# Editing a minibinder against a glutathione transferase

The target, a glutathione transferase from Aspidochirotida: MRPMHSKEQDLVLGFKCQEQAQIDVIYETLIELLTPLYPIYAEKDEEKKNEMLKKFKDENVEETLKNIETLWESNNKCGDYLVGDKISLADIFFFTYVNDILTRFLPDFNLDGHPKLKALVERVAAKPPIEKWLKERPVTER

The starting minibinder: GDFSDEDLRRAKRLIKRLIRKFRKGGRPEFKFVAKRFLRYVAALQGDDADDDFFEELFDEVDF

Here is the predicted structure of the unmutated complex.
């Protein structure tokens, strides 16, 4: 007996390919934000390094956050997660980048100007397995 | 959990790509970030991530 609704299977596969492509776009958008960090941390002149970090925050980070919000709206009208209706790797990479990279390199960084992204980060952090790890991780991995 | 074995495999592929991009100019902090990303994915899959697993992964990529 054939699976009912073969057309529905084709539609589901099409949505999964679309969502995978959307995840890849989010990932590539965020990974490109890592490129300017390398020369900043190679800079030995502390005053110049601070100028580069300020420019990175004000220009590169801000533009990237706006691009992520535009993609989010296009993907699912800024639903609970960046792609589709469930948590995905796009959300985890964004969470990792914001929570573990930006806050380490930009001590005053916050998402107050981006309330939807701030809520997304908080939503990921509140997932029970994530919350457990964040509470129990060794001090050296804070 | 929220993630499958396939999601974990995809996460590892993404991390290998990240590591290769920063391989020659890489800093320990990017290895730290890659490790943190995989730990979050494993947590959501319901797996226990440990440091030996991640060290083997980074050795395979010749970091």
């Amino acid at each position: 007996m054939r699976p009912m609704h073969s057309k529905e299977q084709d539609l589901v596969l099409g949505f999964k390919c679309q969502e995978q492509a959307q995840i890849d776009v989010i990932y590539e958008t965020l990974i490109e934000l890592l490129t300017p960090l390398y020369p900043i941390y190679a800079e030995k002149d502390e005053e110049k390094k601070n100028e580069m970090l300020k420019k990175f925050k004000d220009e590169n980070v801000e533009e990237t956050l706006k691009n992520i919000e535009t993609l989010w709206e296009s993907n699912n009208k800024c639903g609970d997660y960046l792609v589709g209706d469930k948590i995905s790797l796009a959300d985890i990479f964004f969470f990792t980048y914001v929570n573990d990279i930006l806050t380490r390199f930009l001590p005053d960084f916050n998402l107050d100007g981006h309330p939807k992204l701030k809520a997304l980060v908080e939503r990921v952090a509140a997932k029970p397995p994530i919350e457990k790890w964040l509470k129990e991780r060794p001090v050296t991995e804070r | 959990g929220d993630f499958s074995d396939e999601d974990l495999r995809r996460a590892k592929r993404l991390i290998k790509r990240l590591i290769r991009k920063f391989r020659k100019g890489g800093r320990p902090e990017f290895k730290f970030v890659a490790k943190r990303f995989l730990r979050y994915v494993a947590a959501l899959q319901g797996d226990d991530a440990d440091d030996d697993f991640f060290e083997e992964l980074f050795d395979e990529v010749d970091f």

The site is largely helical. Target residues Y27, I31, L34, L89, I92, F93 and I101 offer hydrophobic surface, with P129, I130 and W133 alongside and charged residues such as D24, E28, D100 and R104 nearby. The binder meets it mainly through its first two helices, and all edits are to the binder. Every structure here is a model, and every outcome is predicted from such models rather than measured.

## Round 1

R to N at position 10 replaces a first-helix residue lying against target Q20 and L89. R to N at position 39 replaces a second-helix residue that touches W133 and pairs with E141. What follows from shortening both arginines?

The design ranks level with the start, which remains the current lead. The binder's N10 hydrogen-bonds to target Q20, and its N39 still touches W133. The E141 salt bridge seems dispensable, though a new one from binder R13 to target D24 may compensate.

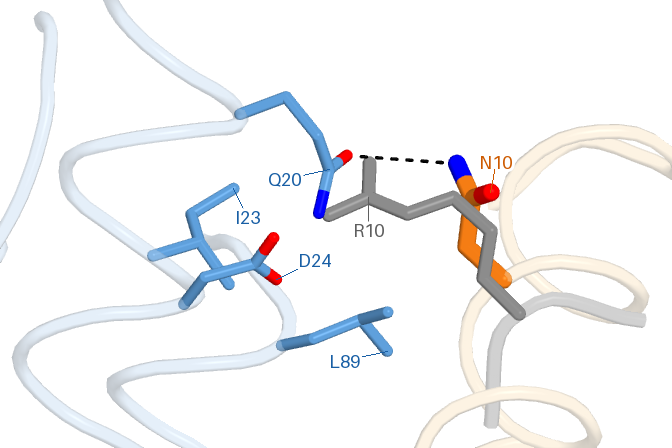
R to N at position 10 beside target Q20, I23, D24 and L89, with the old side chain gray, the new one orange and target residues blue. Here and below, any dashes link polar atoms that lie close in one sampled model; the discussion ignores those that don't recur across predictions.

## Round 2

F to Y at position 3 alters a loop residue nestled against target I87, S88, L89 and I92. E to D at position 29 shortens a second-helix residue that grazes Y41. How do these conservative edits fare?

They score below the current lead. The tyrosine moves to target H5, and the aspartate has no steady partner. The added hydroxyl may suit the mostly hydrophobic patch poorly, although the edits cannot be separated.

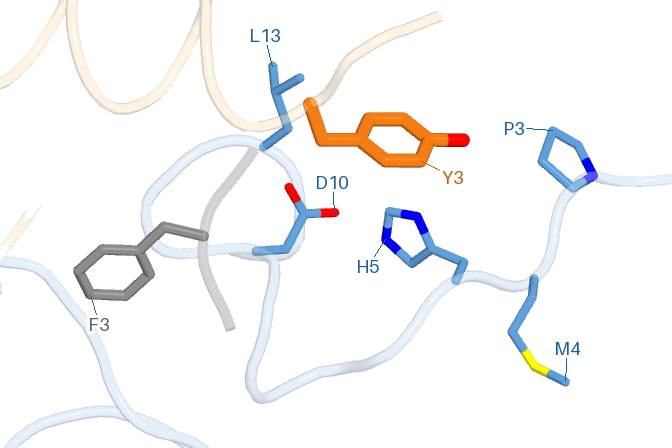
F to Y at position 3 near target H5, D10 and L13, with the old binder overlaid on the new pose.

## Round 3

The edits are L to E at position 14, on target Y27; R to M at position 39, on W133 and E141; and A to Y at position 43, on P129. What is their net effect?

The ranking hardly moves. The glutamate keeps Y27 but approaches the like-charged D24, while methionine and tyrosine both touch W133. Extra packing might offset repulsion. The current lead stays.

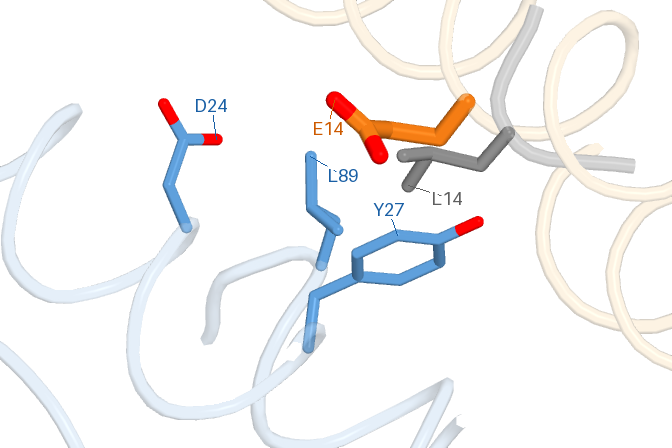
L to E at position 14, with target D24, Y27 and L89.

## Round 4

F to Y at position 3, on the target's I87 patch, returns with two second-helix edits: F to L at position 32, on R104, and F to H at position 37, on I92, F93 and T96. What does replacing these phenylalanines do?

It is predicted to destabilize the complex. The tyrosine again leaves its patch, while leucine adds target I101. Histidine keeps the old neighbors and hydrogen-bonds to Y27, but its polar ring may be a poor match for this greasy surface.

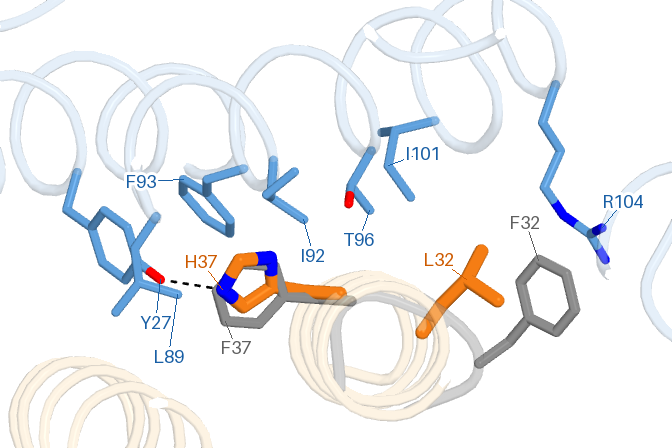
F to H at position 37 and F to L at position 32, with target Y27, I92, F93, T96, I101 and R104.

## Round 5

R to L at position 17 removes a salt bridge to target E28. R to I at position 36 replaces a residue that pairs with D100, hydrogen-bonds to the E141 backbone and sits near the like-charged R137. Do these charges matter?

The design scores about even with the current lead, which stays. Leucine finds no stable contact, and isoleucine rests on target T96 and D100. Exposed salt bridges often contribute little, which may apply here.

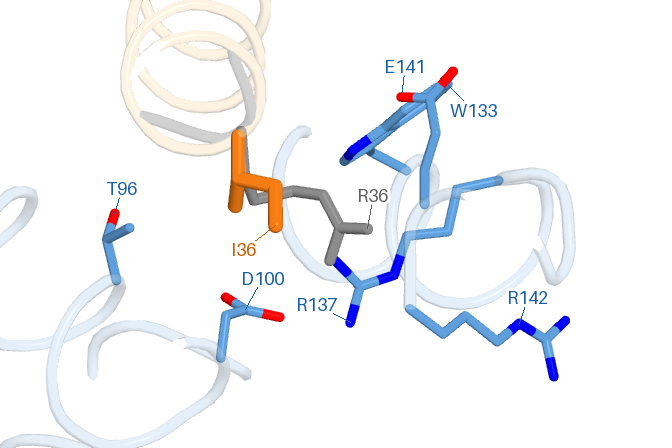
R to I at position 36, with target T96, D100, R137 and E141.

## Round 6

F to E at position 32 changes the ring lying on target R104. V to M at position 33 lengthens its neighbor, which touches only I101. How does the pair rank?

It ranks better and becomes the current lead. Methionine reaches target F93, T96, Y97, D100 and I101, while glutamate merely brushes D100. A flexible hydrophobic chain filling space that valine left empty is a plausible explanation, though neither edit is tested alone.

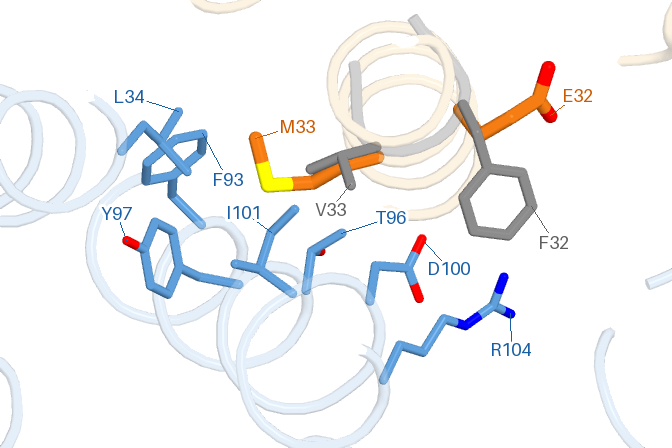
V to M at position 33 and F to E at position 32, with target F93, T96, Y97, D100, I101 and R104.

## Round 7

L to M at position 18 changes a residue on target I31 and F93. M to Y at position 33 and F to W at position 37 enlarge side chains that share F93 and T96. What does more bulk bring?

The result is a predicted loss. The methionine gives up target F93, tyrosine spreads to I31 and L34, and tryptophan adds Y27. The binder's F30 loses target L37 and I101, suggesting that the larger rings crowd their neighbors.

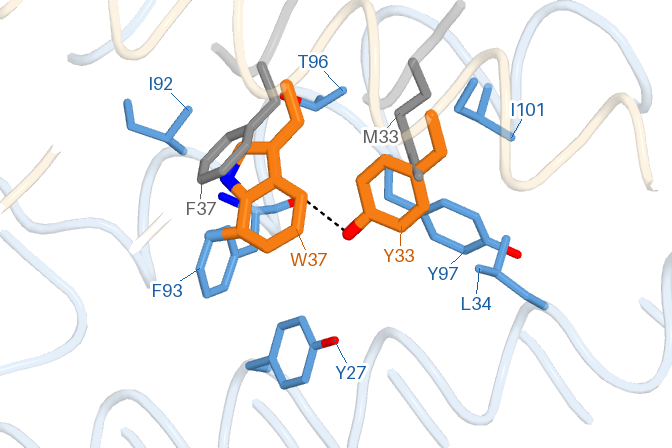
M to Y at position 33 and F to W at position 37, with target Y27, L34, F93, T96 and Y97.

## Round 8

F to Y at position 30 alters a ring on target L34, L37 and I101. M to L at position 33 puts a branched chain into the F93 to I101 stretch. How does the ranking respond?

It is essentially unchanged, and the current lead holds. Tyrosine only skims target L34, but leucine retains all of methionine's partners except D100. Position 33 appears to accept another aliphatic chain.

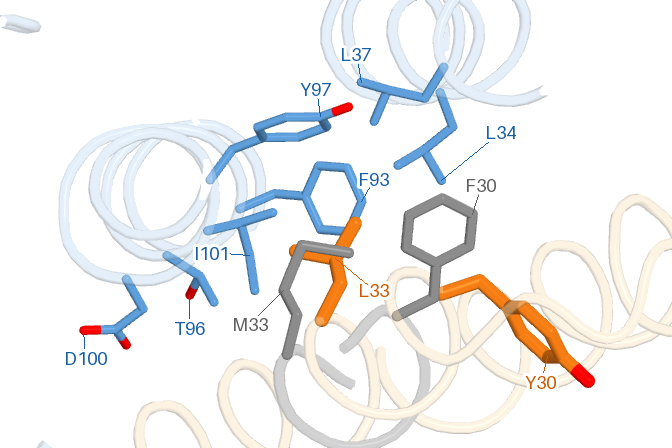
M to L at position 33 and F to Y at position 30, with target L34, L37, F93, Y97 and I101.

## Round 9

M to F at position 33 and F to L at position 37 change the residues on target F93 and T96. L to M at position 44 changes one on I92, K127, P129 and I130. Are these hydrophobic side chains interchangeable?

The design scores far below the current lead. Phenylalanine adds target I31, leucine keeps the old partners, and methionine trades I92 and K127 for I87. These contacts hardly explain so large a drop; shape may matter beyond hydrophobicity.

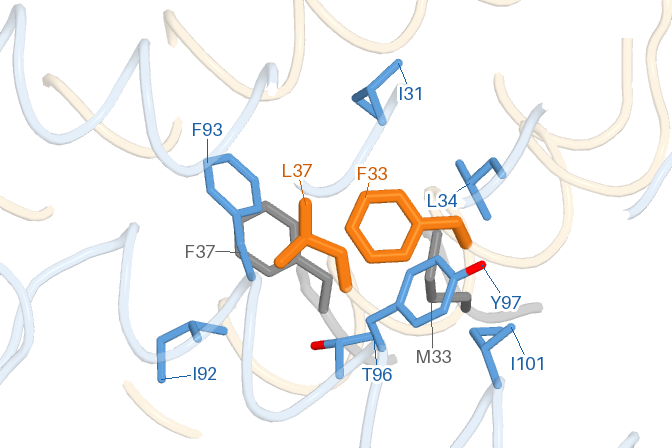
M to F at position 33 and F to L at position 37, with target I31, I92, F93, T96 and Y97.

## Round 10

The edits are F to K at position 3, on the target's I87 patch; R to M at position 17, paired with D24 and E28; and E to Q at position 29, on F105. What happens to the complex?

The pose shifts, with a large predicted loss. All the new side chains make only glancing contacts, the lysine with target L13. As with tyrosine, a more polar residue at position 3 abandons the patch, perhaps loosening that end of the binder.

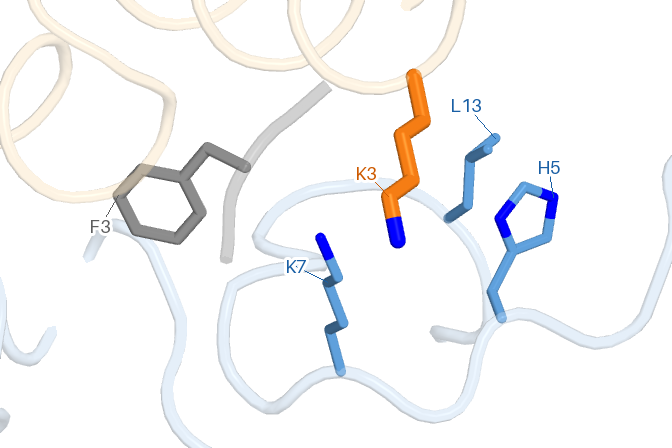
F to K at position 3 near target H5, K7 and L13, with the old binder overlaid on the new pose.

## Round 11

A to M at position 11 enlarges a residue on target L89. R to H at position 27 changes a loop residue on Y41. Does either site respond?

Together the edits are computed to be neutral, leaving the current lead in place. Methionine still touches only target L89, and histidine switches to Y38. The added length at position 11 seems to find nothing new.

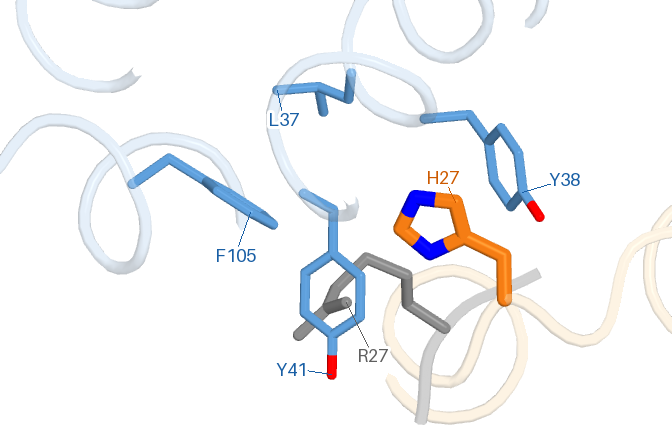
R to H at position 27, with target L37, Y38, Y41 and F105.

## Round 12

The edits are L to I at position 14, on target Y27; R to K at position 36, paired with D100 and near R104; and R to L at position 39, on W133. Where does this design rank?

It scores above the current lead and takes its place. Isoleucine adds target L89 and F93, lysine touches D100 without a salt bridge, and leucine stays on W133. The binder's R10 also pairs with target D24. Broader hydrophobic packing may be responsible, but no single edit can claim the credit.

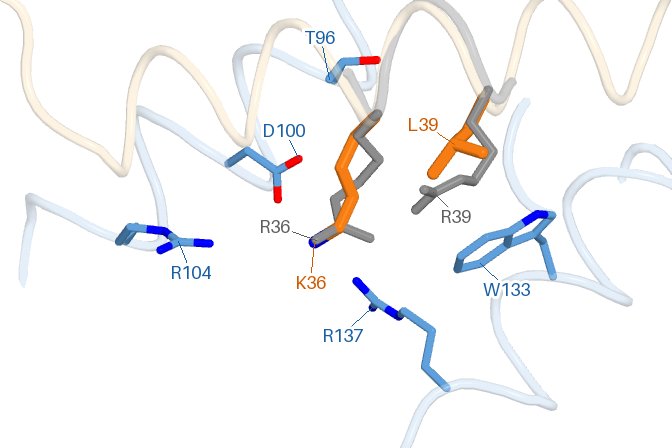
R to K at position 36 and R to L at position 39, with target D100, R104 and W133.

## Round 13

R to T at position 10 shortens a residue that now touches target Q20, I23 and L89 and pairs with D24. R to F at position 27 puts a ring in the loop beside Y41. How does the exchange work out?

It is computed to be unfavorable. Phenylalanine spreads over target L37, Y38, Y41 and F105, but threonine keeps only L89. Asparagine was tolerated at position 10 before the D24 bridge formed, so arginine may matter more in this lead.

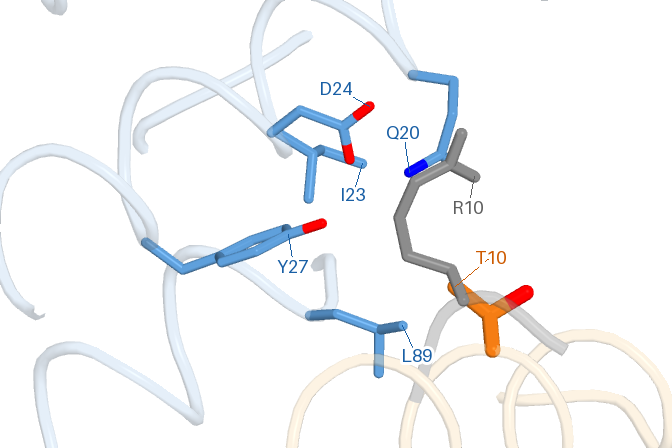
R to T at position 10, with target Q20, I23, D24 and L89.

## Round 14

I to F at position 14 enlarges the residue on target Y27, L89 and F93, alongside R to F at position 27, on Y41. What do two added rings do?

The design ranks worse. Position 14 trades target L89 for I31, and the binder's R10 loses its D24 bridge, so the ring may disturb the first helix. The loop phenylalanine packs widely again, without a net benefit.

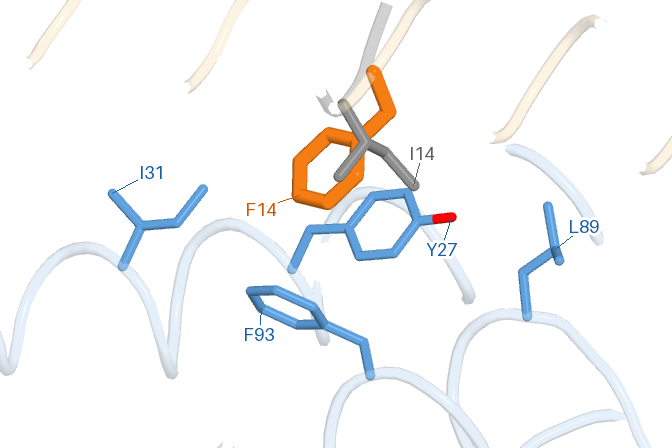
I to F at position 14, with target Y27, I31, L89 and F93.

## Round 15

R to T at position 10, on target Q20, I23, D24 and L89, now comes with L to R at position 39, on W133. What does relocating an arginine do?

The pair is predicted to destabilize the complex. The restored arginine bridges to target E141, but threonine holds only L89, and the binder's I14 loses L89 and F93. The E141 bridge apparently cannot repay the first helix's losses.

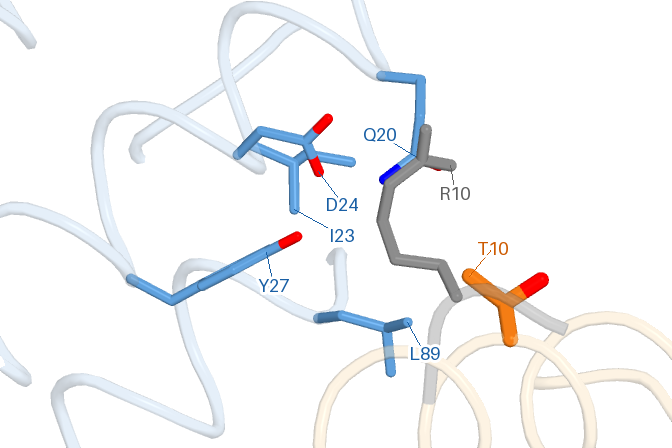
R to T at position 10, with target Q20, I23, D24, Y27 and L89.

## Round 16

E to M at position 29 changes a residue on target R104 and F105. F to T at position 37 changes the ring on I92, F93 and T96. How does this trade of polarity fare?

It ranks far worse, and the pose moves. Methionine lies on target Y41 and F105, while threonine touches F93 and hydrogen-bonds to T96 but loses I92. A small polar residue probably underfills this spot, though position 29 may share the blame.

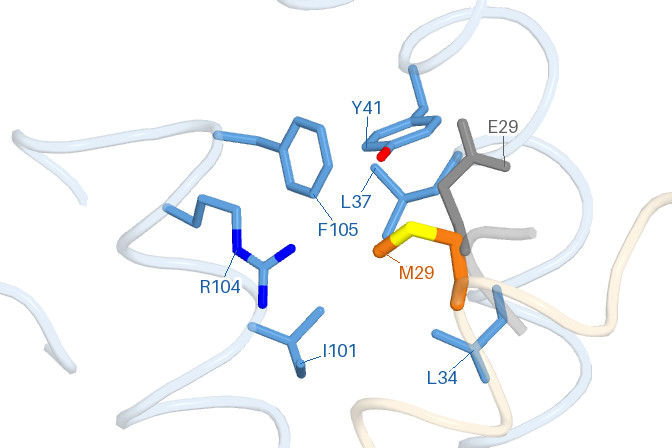
E to M at position 29 near target Y41, R104 and F105, with the old binder overlaid on the new pose.

## Round 17

The edits are D to E at position 7, which grazes target L89; I to F at position 14, on Y27, L89 and F93; and E to R at position 32, lightly touching D100 and R104. What is the balance?

It is a predicted loss. Glutamate reaches target I23, S88 and L89. Arginine pairs with D100 and contacts R142, but sits near the positive R104. That repulsion may contribute, as may the phenylalanine, which again gives up L89.

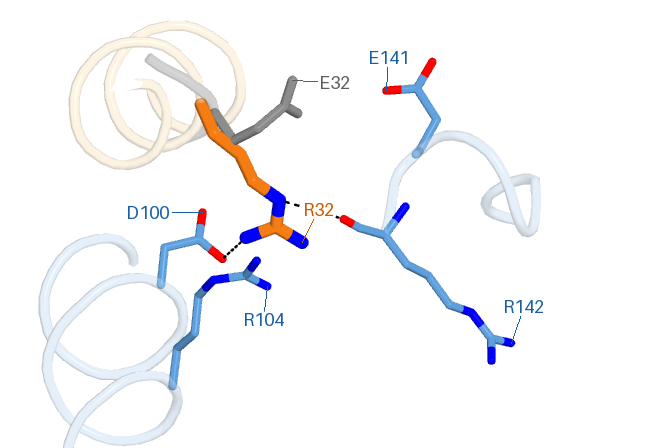
E to R at position 32, with target D100, R104, E141 and R142.

## Round 18

D to E at position 7 and G to S at position 25 alter residues that just brush target L89 and Y38, respectively. K to R at position 35 alters one with no steady partner. Do these peripheral edits register?

The design ties with the current lead, which stays. Glutamate only grazes target L89, serine has no lasting contact, and arginine bridges to E141. Once more, that bridge brings no evident advantage.

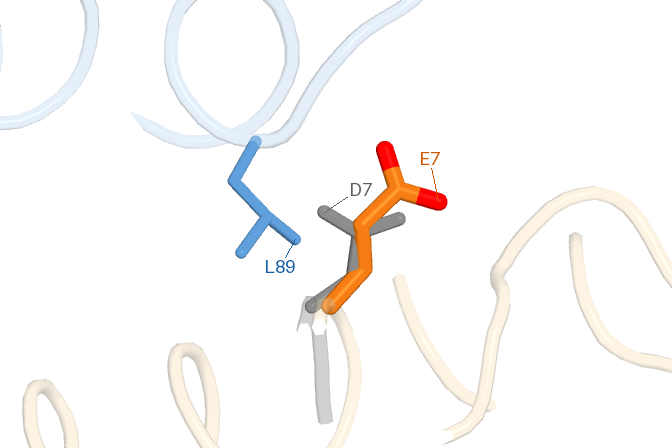
D to E at position 7, with target L89.

## What this target wants

The best design comes from round 12 and keeps the edits of round 6. It ranks far better than the start, with a confidently modeled interface.

Its sequence: GDFSDEDLRRAKRIIKRLIRKFRKGGRPEFKEMAKKFLLYVAALQGDDADDDFFEELFDEVDF

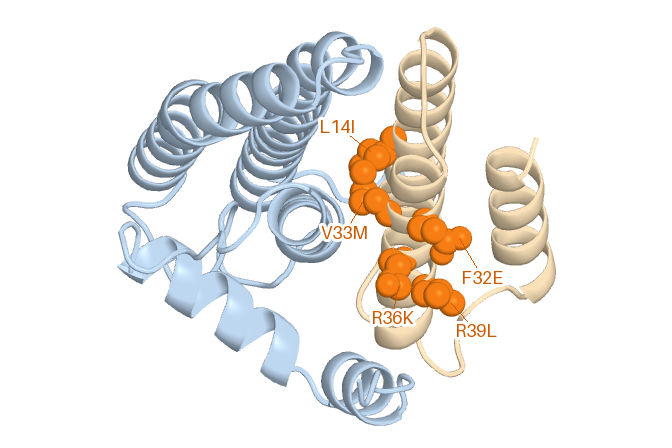
The final complex, with the target pale blue, the binder pale orange and side chains that differ from the start as orange spheres.

The predictions favor a closely fitted hydrophobic core, though all edits were tested in groups. On the binder, that means phenylalanine at position 37 against target I92, F93 and T96, methionine or leucine at 33 against Y97 and I101, and isoleucine at 14 against Y27, L89 and F93. Binder F3 covers target L89 at one end, while binder Y40 and L44 pack around target I130. Leucine at 39 suits target W133.

Among charged residues, the predictions favor arginine at 10, paired with target D24, and retain glutamate at 29 and 32 and lysine at 36, near target R104. Salt bridges to target E141 appear optional.

They disfavor designs that replace binder F3, E29 or F37, put aromatic rings at 14 or 33, or carry threonine at 10 or phenylalanine at 27. Additional contacts alone do not ensure a predicted gain.